Reshaping a nanobody against a putative pyridoxamine 5'-phosphate oxidase domain

The target was a protein from Streptosporangiales containing a putative pyridoxamine 5'-phosphate oxidase domain.

Its sequence, possibly just one domain of the protein: MSIAVIEEGAKKSGVLWLALPSGERLAWHVWHDGAIYVVTGGGEQPLPGLAESAEVEVTLRSKDNGSRLVRFPASVEVVDQAAAPDAVAALAKDRLNAPDAAGLPARWAENATVVRLTPRPRPDPDPDGGP

The starting binder, a nanobody of 114 residues: QVQLVESGGGLVQAGGSLRLSCAASGSLSNIFFEGWYRQAPGKQRELVAAINSKGDIYYADSVKGRFTLSRDNAKNTVYLQMNSLKPEDTAVYYCNVQMSEDYWGQGTQVTVSS

Predicted structure:
């Protein structure tokens, strides 16, 4: 599968499914500059085990019909928020129902973890999936 | 602190219906997702249905069209109406509320006989 398919899926989906050590979890996200960003901890969605992982399986579903769009591995990086102000701004813009929305970036810098998920889809042709 | 109490599971014949309830108590502000997961013997826990803070509802492909998730805000209760049940729906069903902490119910058994 291609990065273009993943980008379209990430923009069309309102939710990720993440395959964490504790099991599959929903997360809200943004697509920004070629990657998926999520924020966790500090009053935000709990994503236990994510920040400690090197890689996570991501599943995206269409908002329009609920079909599974794509499933792919992504590399996991904890973001230095001060070095990624545009990604933090994109997350803050999309954060619904937050108290004091203008203060979100400061609260996240103090109390939360921002994680970048970079898609690492398998090259074509597919490896023989025979277990 | 939030506590979740599940009810409505049981034994039902294929083609039948059940309605699961998940009543929440405690502080329920800043909910990101509410919903239901299930775990069959020997399988990983999987998402069944969830609702986000905007009211958008997402279903697993295997249940779409048969299950309906709804929320009664006055009662702080989430419901899963399960119609046209199949033996493959047999599992323990867990209510989940995702806030700043992750809260799970105790699980309720659903068994669908052929």
């Amino acid at each position: 599968m291609s990065i273009a398919v993943i980008e379209e899926g990430a923009k069309k989906s309102g939710v990720l499914w993440l395959a964490l050590p504790s099991g599959e979890r929903l997360a809200w996200h943004v697509w920004h500059d070629g990657a998926i960003y999520v924020v966790t901890g500090g009053g935000e969605q709990p994503l236990p085990g994510l920040a400690e992982s090197a890689e996570v399986e991501v599943t995206l579903r269409s908002k329009d019909n609920g079909s599974r769009l794509v499933r792919f591995p992504a590399s996991v990086e904890v973001v230095d928020q001060a070095a990624a102000p545009d990604a933090v701004a994109a997350l803050a813009k999309d954060r619904l129902n937050a108290p004091d929305a203008a203060g979100l970036p400061a609260r996240w810098a103090e109390n939360a973890t921002v994680v970048r998920l970079t898609p690492r889809p398998r090259p074509d042709p597919d490896p023989d999936g025979g277990p | 602190q939030v506590q979740l109490v599940e009810s409505g599971g049981g034994l039902v014949q294929a083609g039948g219906s059940l309605r699961l309830s998940c009543a929440a108590s405690g502080s329920l502000s800043n909910i990101f997702f509410e919903g239901w997961y299930r775990q069959a013997p020997g399988k990983q826990r999987e998402l069944v249905a969830a609702i986000n803070s905007k009211g958008d509802i997402y279903y697993a492909d295997s249940v779409k069209g048969r299950f309906t998730l709804s929320r009664d805000n006055a009662k702080n209760t989430v419901y899963l109406q399960m119609n046209s049940l199949k033996p493959e729906d047999t599992a323990v069903y867990y209510c989940n509320v995702q806030m700043s902490e992750d809260y799970w119910g105790q699980g309720t058994q659903v068994t669908v006989s052929s």

The site on the target combined strand residues, including V15, W17, E24 through W28 and R61, with loops spanning L20 to G23, G43 to P46 and R95 to N97. Numbering ran sequentially along each chain, with no antibody scheme. Every structure and outcome here was a computational prediction, and none came from an experiment. Each variant was built on, and compared with, the best design so far, called the working design.

The first variant carried D102E, lengthening an acidic side chain in the binder's CDR3. The starting nanobody had no dependable position on the target, so the contacts of D102, like those of all its residues, were unknown. The variant underperformed in silico. It could not be placed reliably either, which left the cause open.

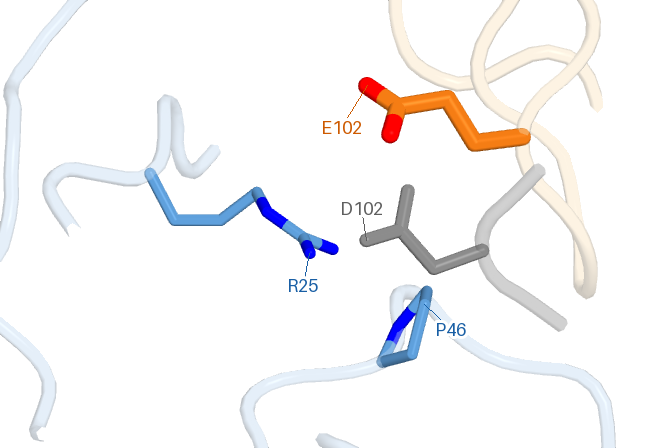
D102E near target R25 and P46, with the old side chain in gray, the new one in orange and target residues in blue. In every panel, a dashed line is a polar contact in that particular model; the text counts only contacts that most of the models share.

Next, S100G removed a small hydroxyl side chain from CDR3. The modelled interface deteriorated. Glycine may have loosened the loop, but there was no trustworthy geometry to check that against.

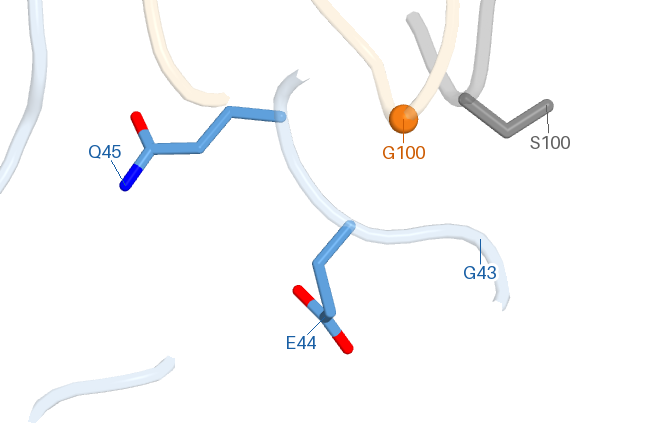
S100G with target G43, E44 and Q45.

In CDR1, F32E exchanged an aromatic ring for a negative charge. This change was predicted to destabilize the complex. The binder's placement stayed uncertain, so no particular contact could be blamed.

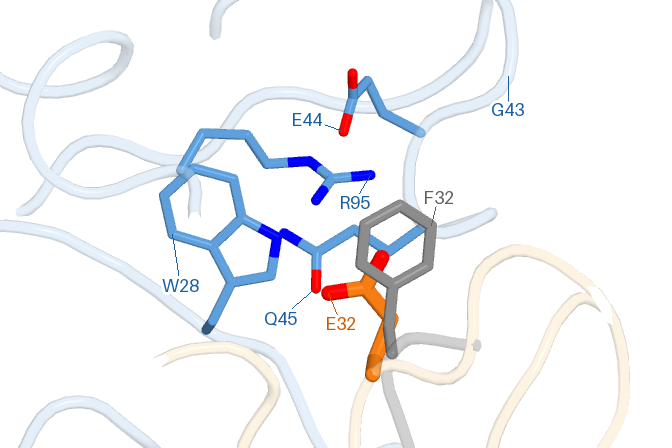
F32E with target W28, G43, E44, Q45 and R95.

F32N put a neutral, polar amide at the same position. It also underperformed in silico, again without a settled arrangement. The added charge alone was therefore unlikely to explain the glutamate result.

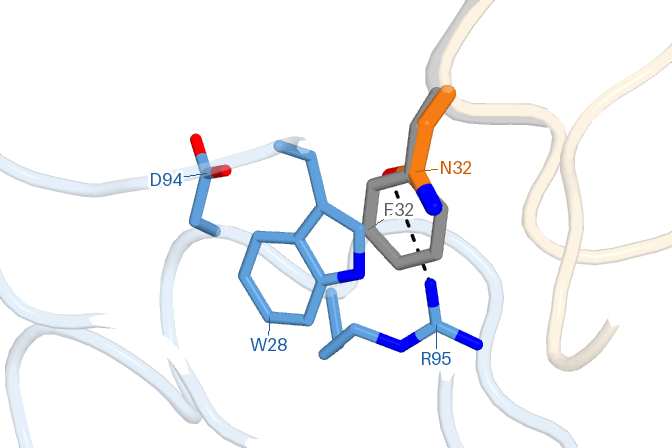
F32N with target W28, D94 and R95, the old binder superimposed on the new pose.

One residue along, F33H swapped phenylalanine for a smaller, more polar ring. The modelled interface deteriorated. Lost hydrophobic surface was a possible reason, although the histidine's partners could not be identified.

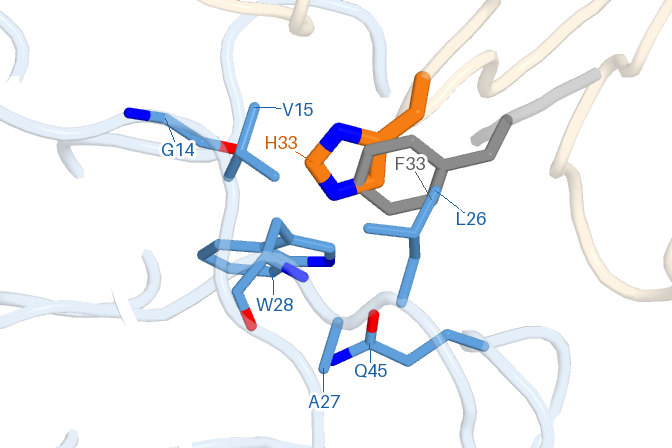
F33H with target G14, V15, L26, A27, W28 and Q45.

Back in CDR3, M99F replaced a flexible hydrophobic chain with a rigid ring. It was predicted to destabilize the complex, and the structure was too uncertain to say why.

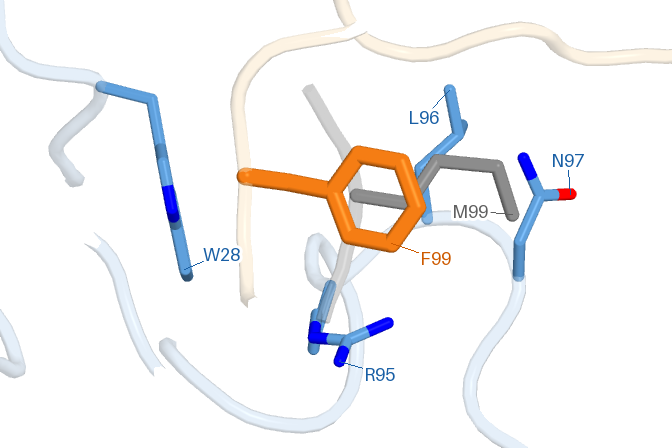
M99F with target W28, R95, L96 and N97, the old binder superimposed on the new pose.

S100Q gave CDR3 a longer side chain that was still neutral and polar. This variant performed about the same in silico. No clear docking emerged, and the serine stayed.

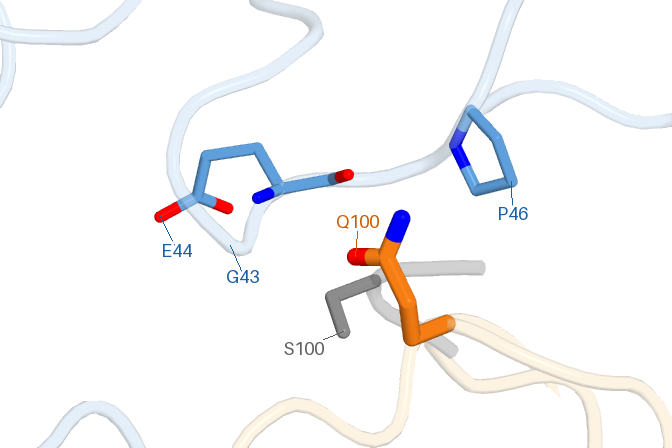
S100Q with target G43, E44 and P46.

F32L kept that CDR1 position hydrophobic while removing its ring. The variant underperformed in silico, with its orientation unresolved. Since glutamate, asparagine and leucine had all fallen short, phenylalanine's size or flat shape seemed to matter beyond simple greasiness.

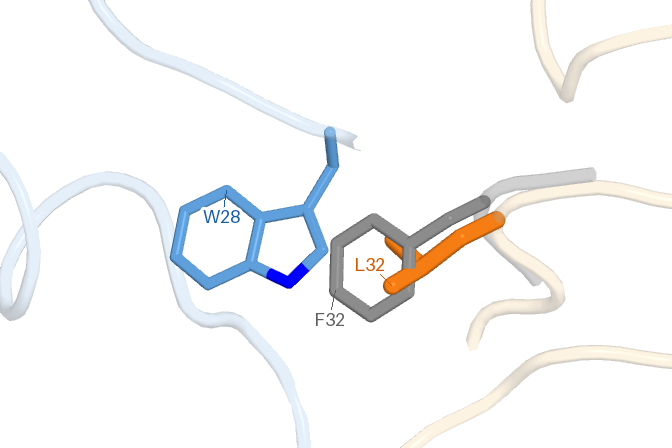
F32L with target W28, the old binder superimposed on the new pose.

M99H introduced a polar ring in place of the CDR3 methionine. The modelled interface deteriorated. No contacts could be assigned, but the two results at this position suggested that a flexible chain suited it better than a ring.

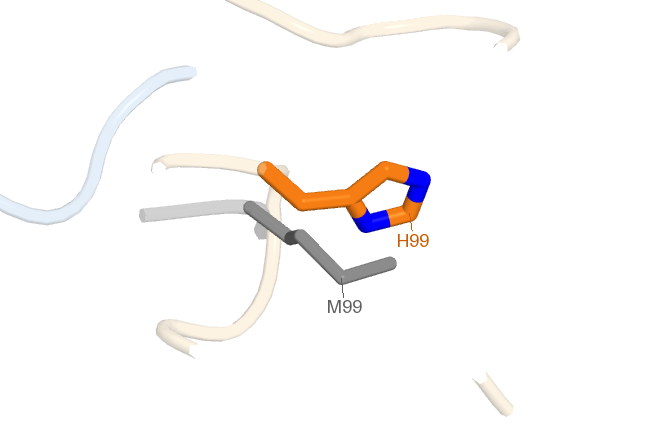
M99H, with no target residue close enough to be drawn.

S100R placed a long, positively charged side chain in CDR3. It was predicted to destabilize the complex, and the placement remained doubtful. Glutamine had been tolerated, so arginine's charge or still greater bulk may have been the problem.

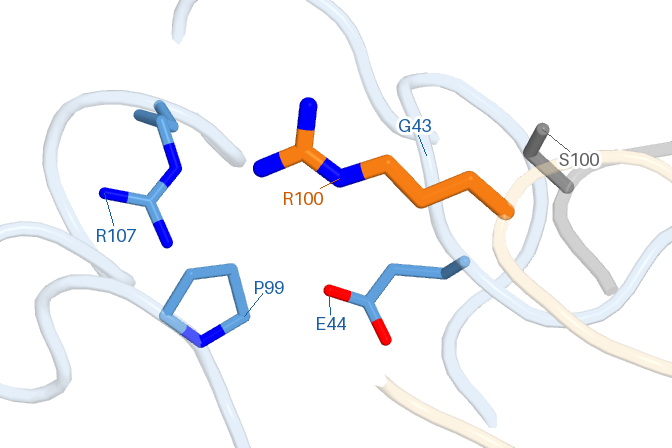
S100R with target G43, E44, P99 and R107.

N52D, still on the starting sequence, turned a CDR2 amide into an acid of nearly the same shape. This variant outperformed the start in silico and became the working design. The binder now had a credible position on the target, yet D52 only grazed target V15. So faint a contact did not explain the gain, which may have been indirect.

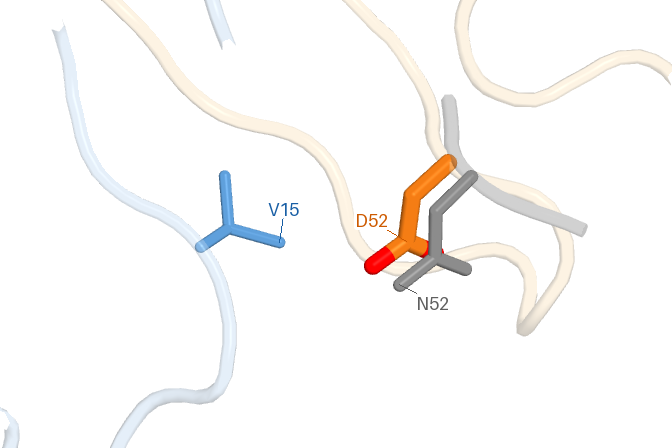
N52D with target V15.

The next variant combined F33L in CDR1 with Y58H in CDR2. Binder F33 had rested against target V15, L26, A27 and W28, and binder Y58 against target V15 and W17. The modelled interface deteriorated sharply, and neither change was kept. The binder lost its defined position, plausibly because two side chains covering one hydrophobic patch had shrunk at once. Their separate shares of the damage were unknown.

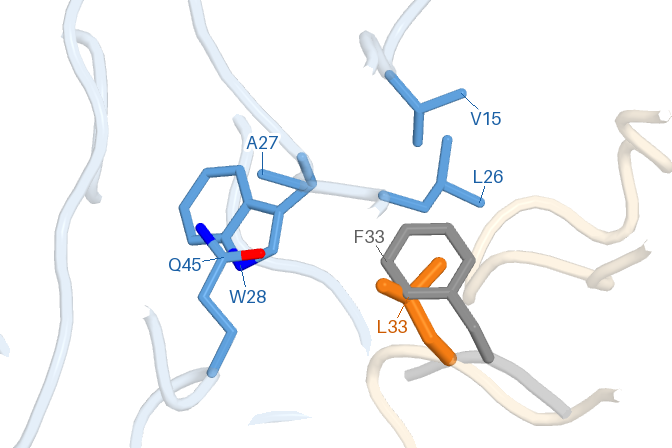
F33L with target V15, L26, A27, W28 and Q45.

D56Y put a large aromatic residue in CDR2, where the aspartate had just brushed target K63. The variant underperformed the working design in silico and could no longer be docked with confidence. Losing a weak attraction to the lysine, or adding bulk, might have been responsible, but that marginal contact was thin evidence.

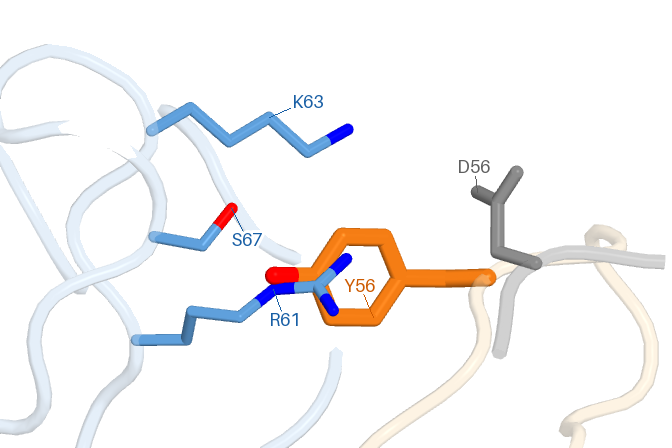
D56Y with target R61, K63 and S67, the variant superimposed on the earlier design's pose.

Q98S shortened a polar CDR3 residue that had hydrogen-bonded to target R25 and leaned on target P46. The change was predicted to stabilize the complex greatly, and it joined N52D in the working design. The serine made only glancing contact with R25 and P46, while binder D52 now sat more fully against target V15. Weaker local contacts could hardly explain the gain by themselves, so perhaps the smaller side chain let the whole binder settle more comfortably.

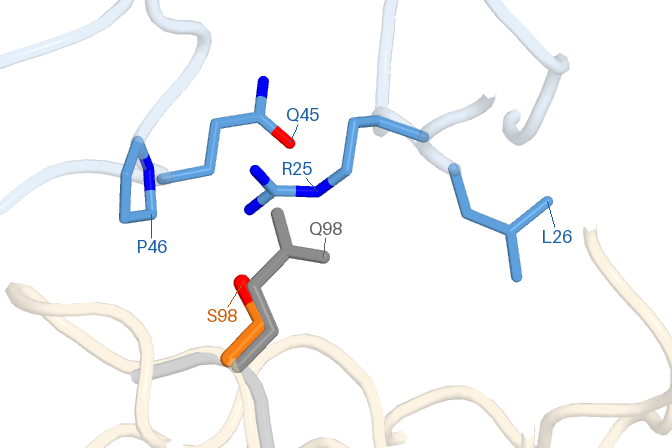
Q98S with target R25, L26, Q45 and P46.

Another variant paired N30Y in CDR1 with Y58H in CDR2. Binder N30 had skimmed target R95, N97 and P99, while binder Y58 had lain against target V15, W17, L26 and R61. The modelled interface improved, and both changes were kept. Y30 pressed against target R95 and N97 and hydrogen-bonded to the backbone of target L96, whereas H58 retained only V15 and L26.

The framework's contacts shifted too. Binder Y37 gained packing and a hydrogen bond with target R25, and binder Q44 met target G23, while backbone hydrogen bonds from binder L47 to target E24 and from binder I57 to target R61 disappeared. The longer reach of Y30 may have outweighed the losses, but neither change was tested alone, so the credit belonged to the pair.

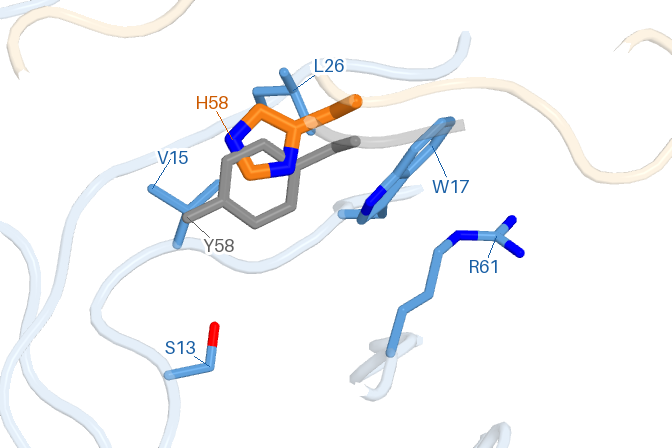
Y58H with target S13, V15, W17, L26 and R61.

That variant was the best overall. Carrying N30Y, N52D, Y58H and Q98S, it far outperformed the start in silico, and its interface was predicted with confidence.

The final sequence: QVQLVESGGGLVQAGGSLRLSCAASGSLSYIFFEGWYRQAPGKQRELVAAIDSKGDIHYADSVKGRFTLSRDNAKNTVYLQMNSLKPEDTAVYYCNVSMSEDYWGQGTQVTVSS

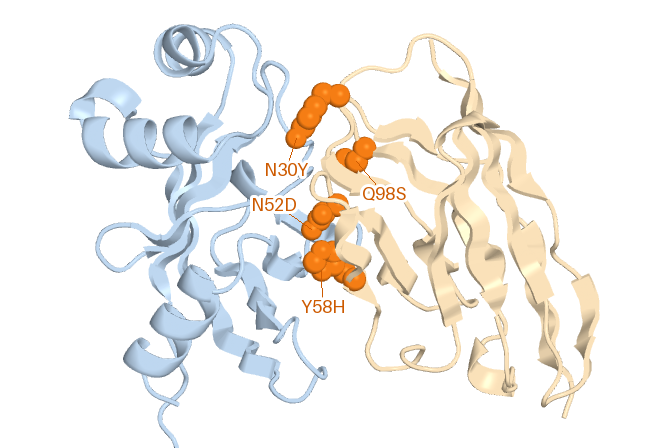
The whole final complex, with the target in pale blue, the binder in pale orange and side chains that differ from the start as orange spheres.

What did this target want from a binder? The predictions favored aromatic side chains in CDR1. Binder F33 covered target V15, L26 and A27, binder F32 lay against target W28, E44, Q45 and R95, and binder Y30 offered both a ring and a hydrogen bond to the target loop from R95 to N97. Binder L47, D52 and H58 extended the cover over the hydrophobic patch formed by target V15, W17 and L26, and binder K54 rested on target L96.

Around that core, the predictions favored complementary polar groups. Target R25 formed hydrogen bonds with binder Y37 and S98 and a salt bridge with binder D102, while target R61 paired with binder D61. Binder Q44 hydrogen-bonded to the backbone of target P21, and binder S100 sat against target G43. The preferred choices were a small polar residue at binder position 98, aspartate at 52 and 102, and a neutral polar residue at 100.

The predictions argued against replacing either CDR1 phenylalanine with something smaller or more polar, against the rings tried at binder positions 56 and 99, and against glycine or arginine at 100. Most of those warnings, like the preferences at 100 and 102, arose before the binder had a defined position, so they were less certain guides to the final modelled interface.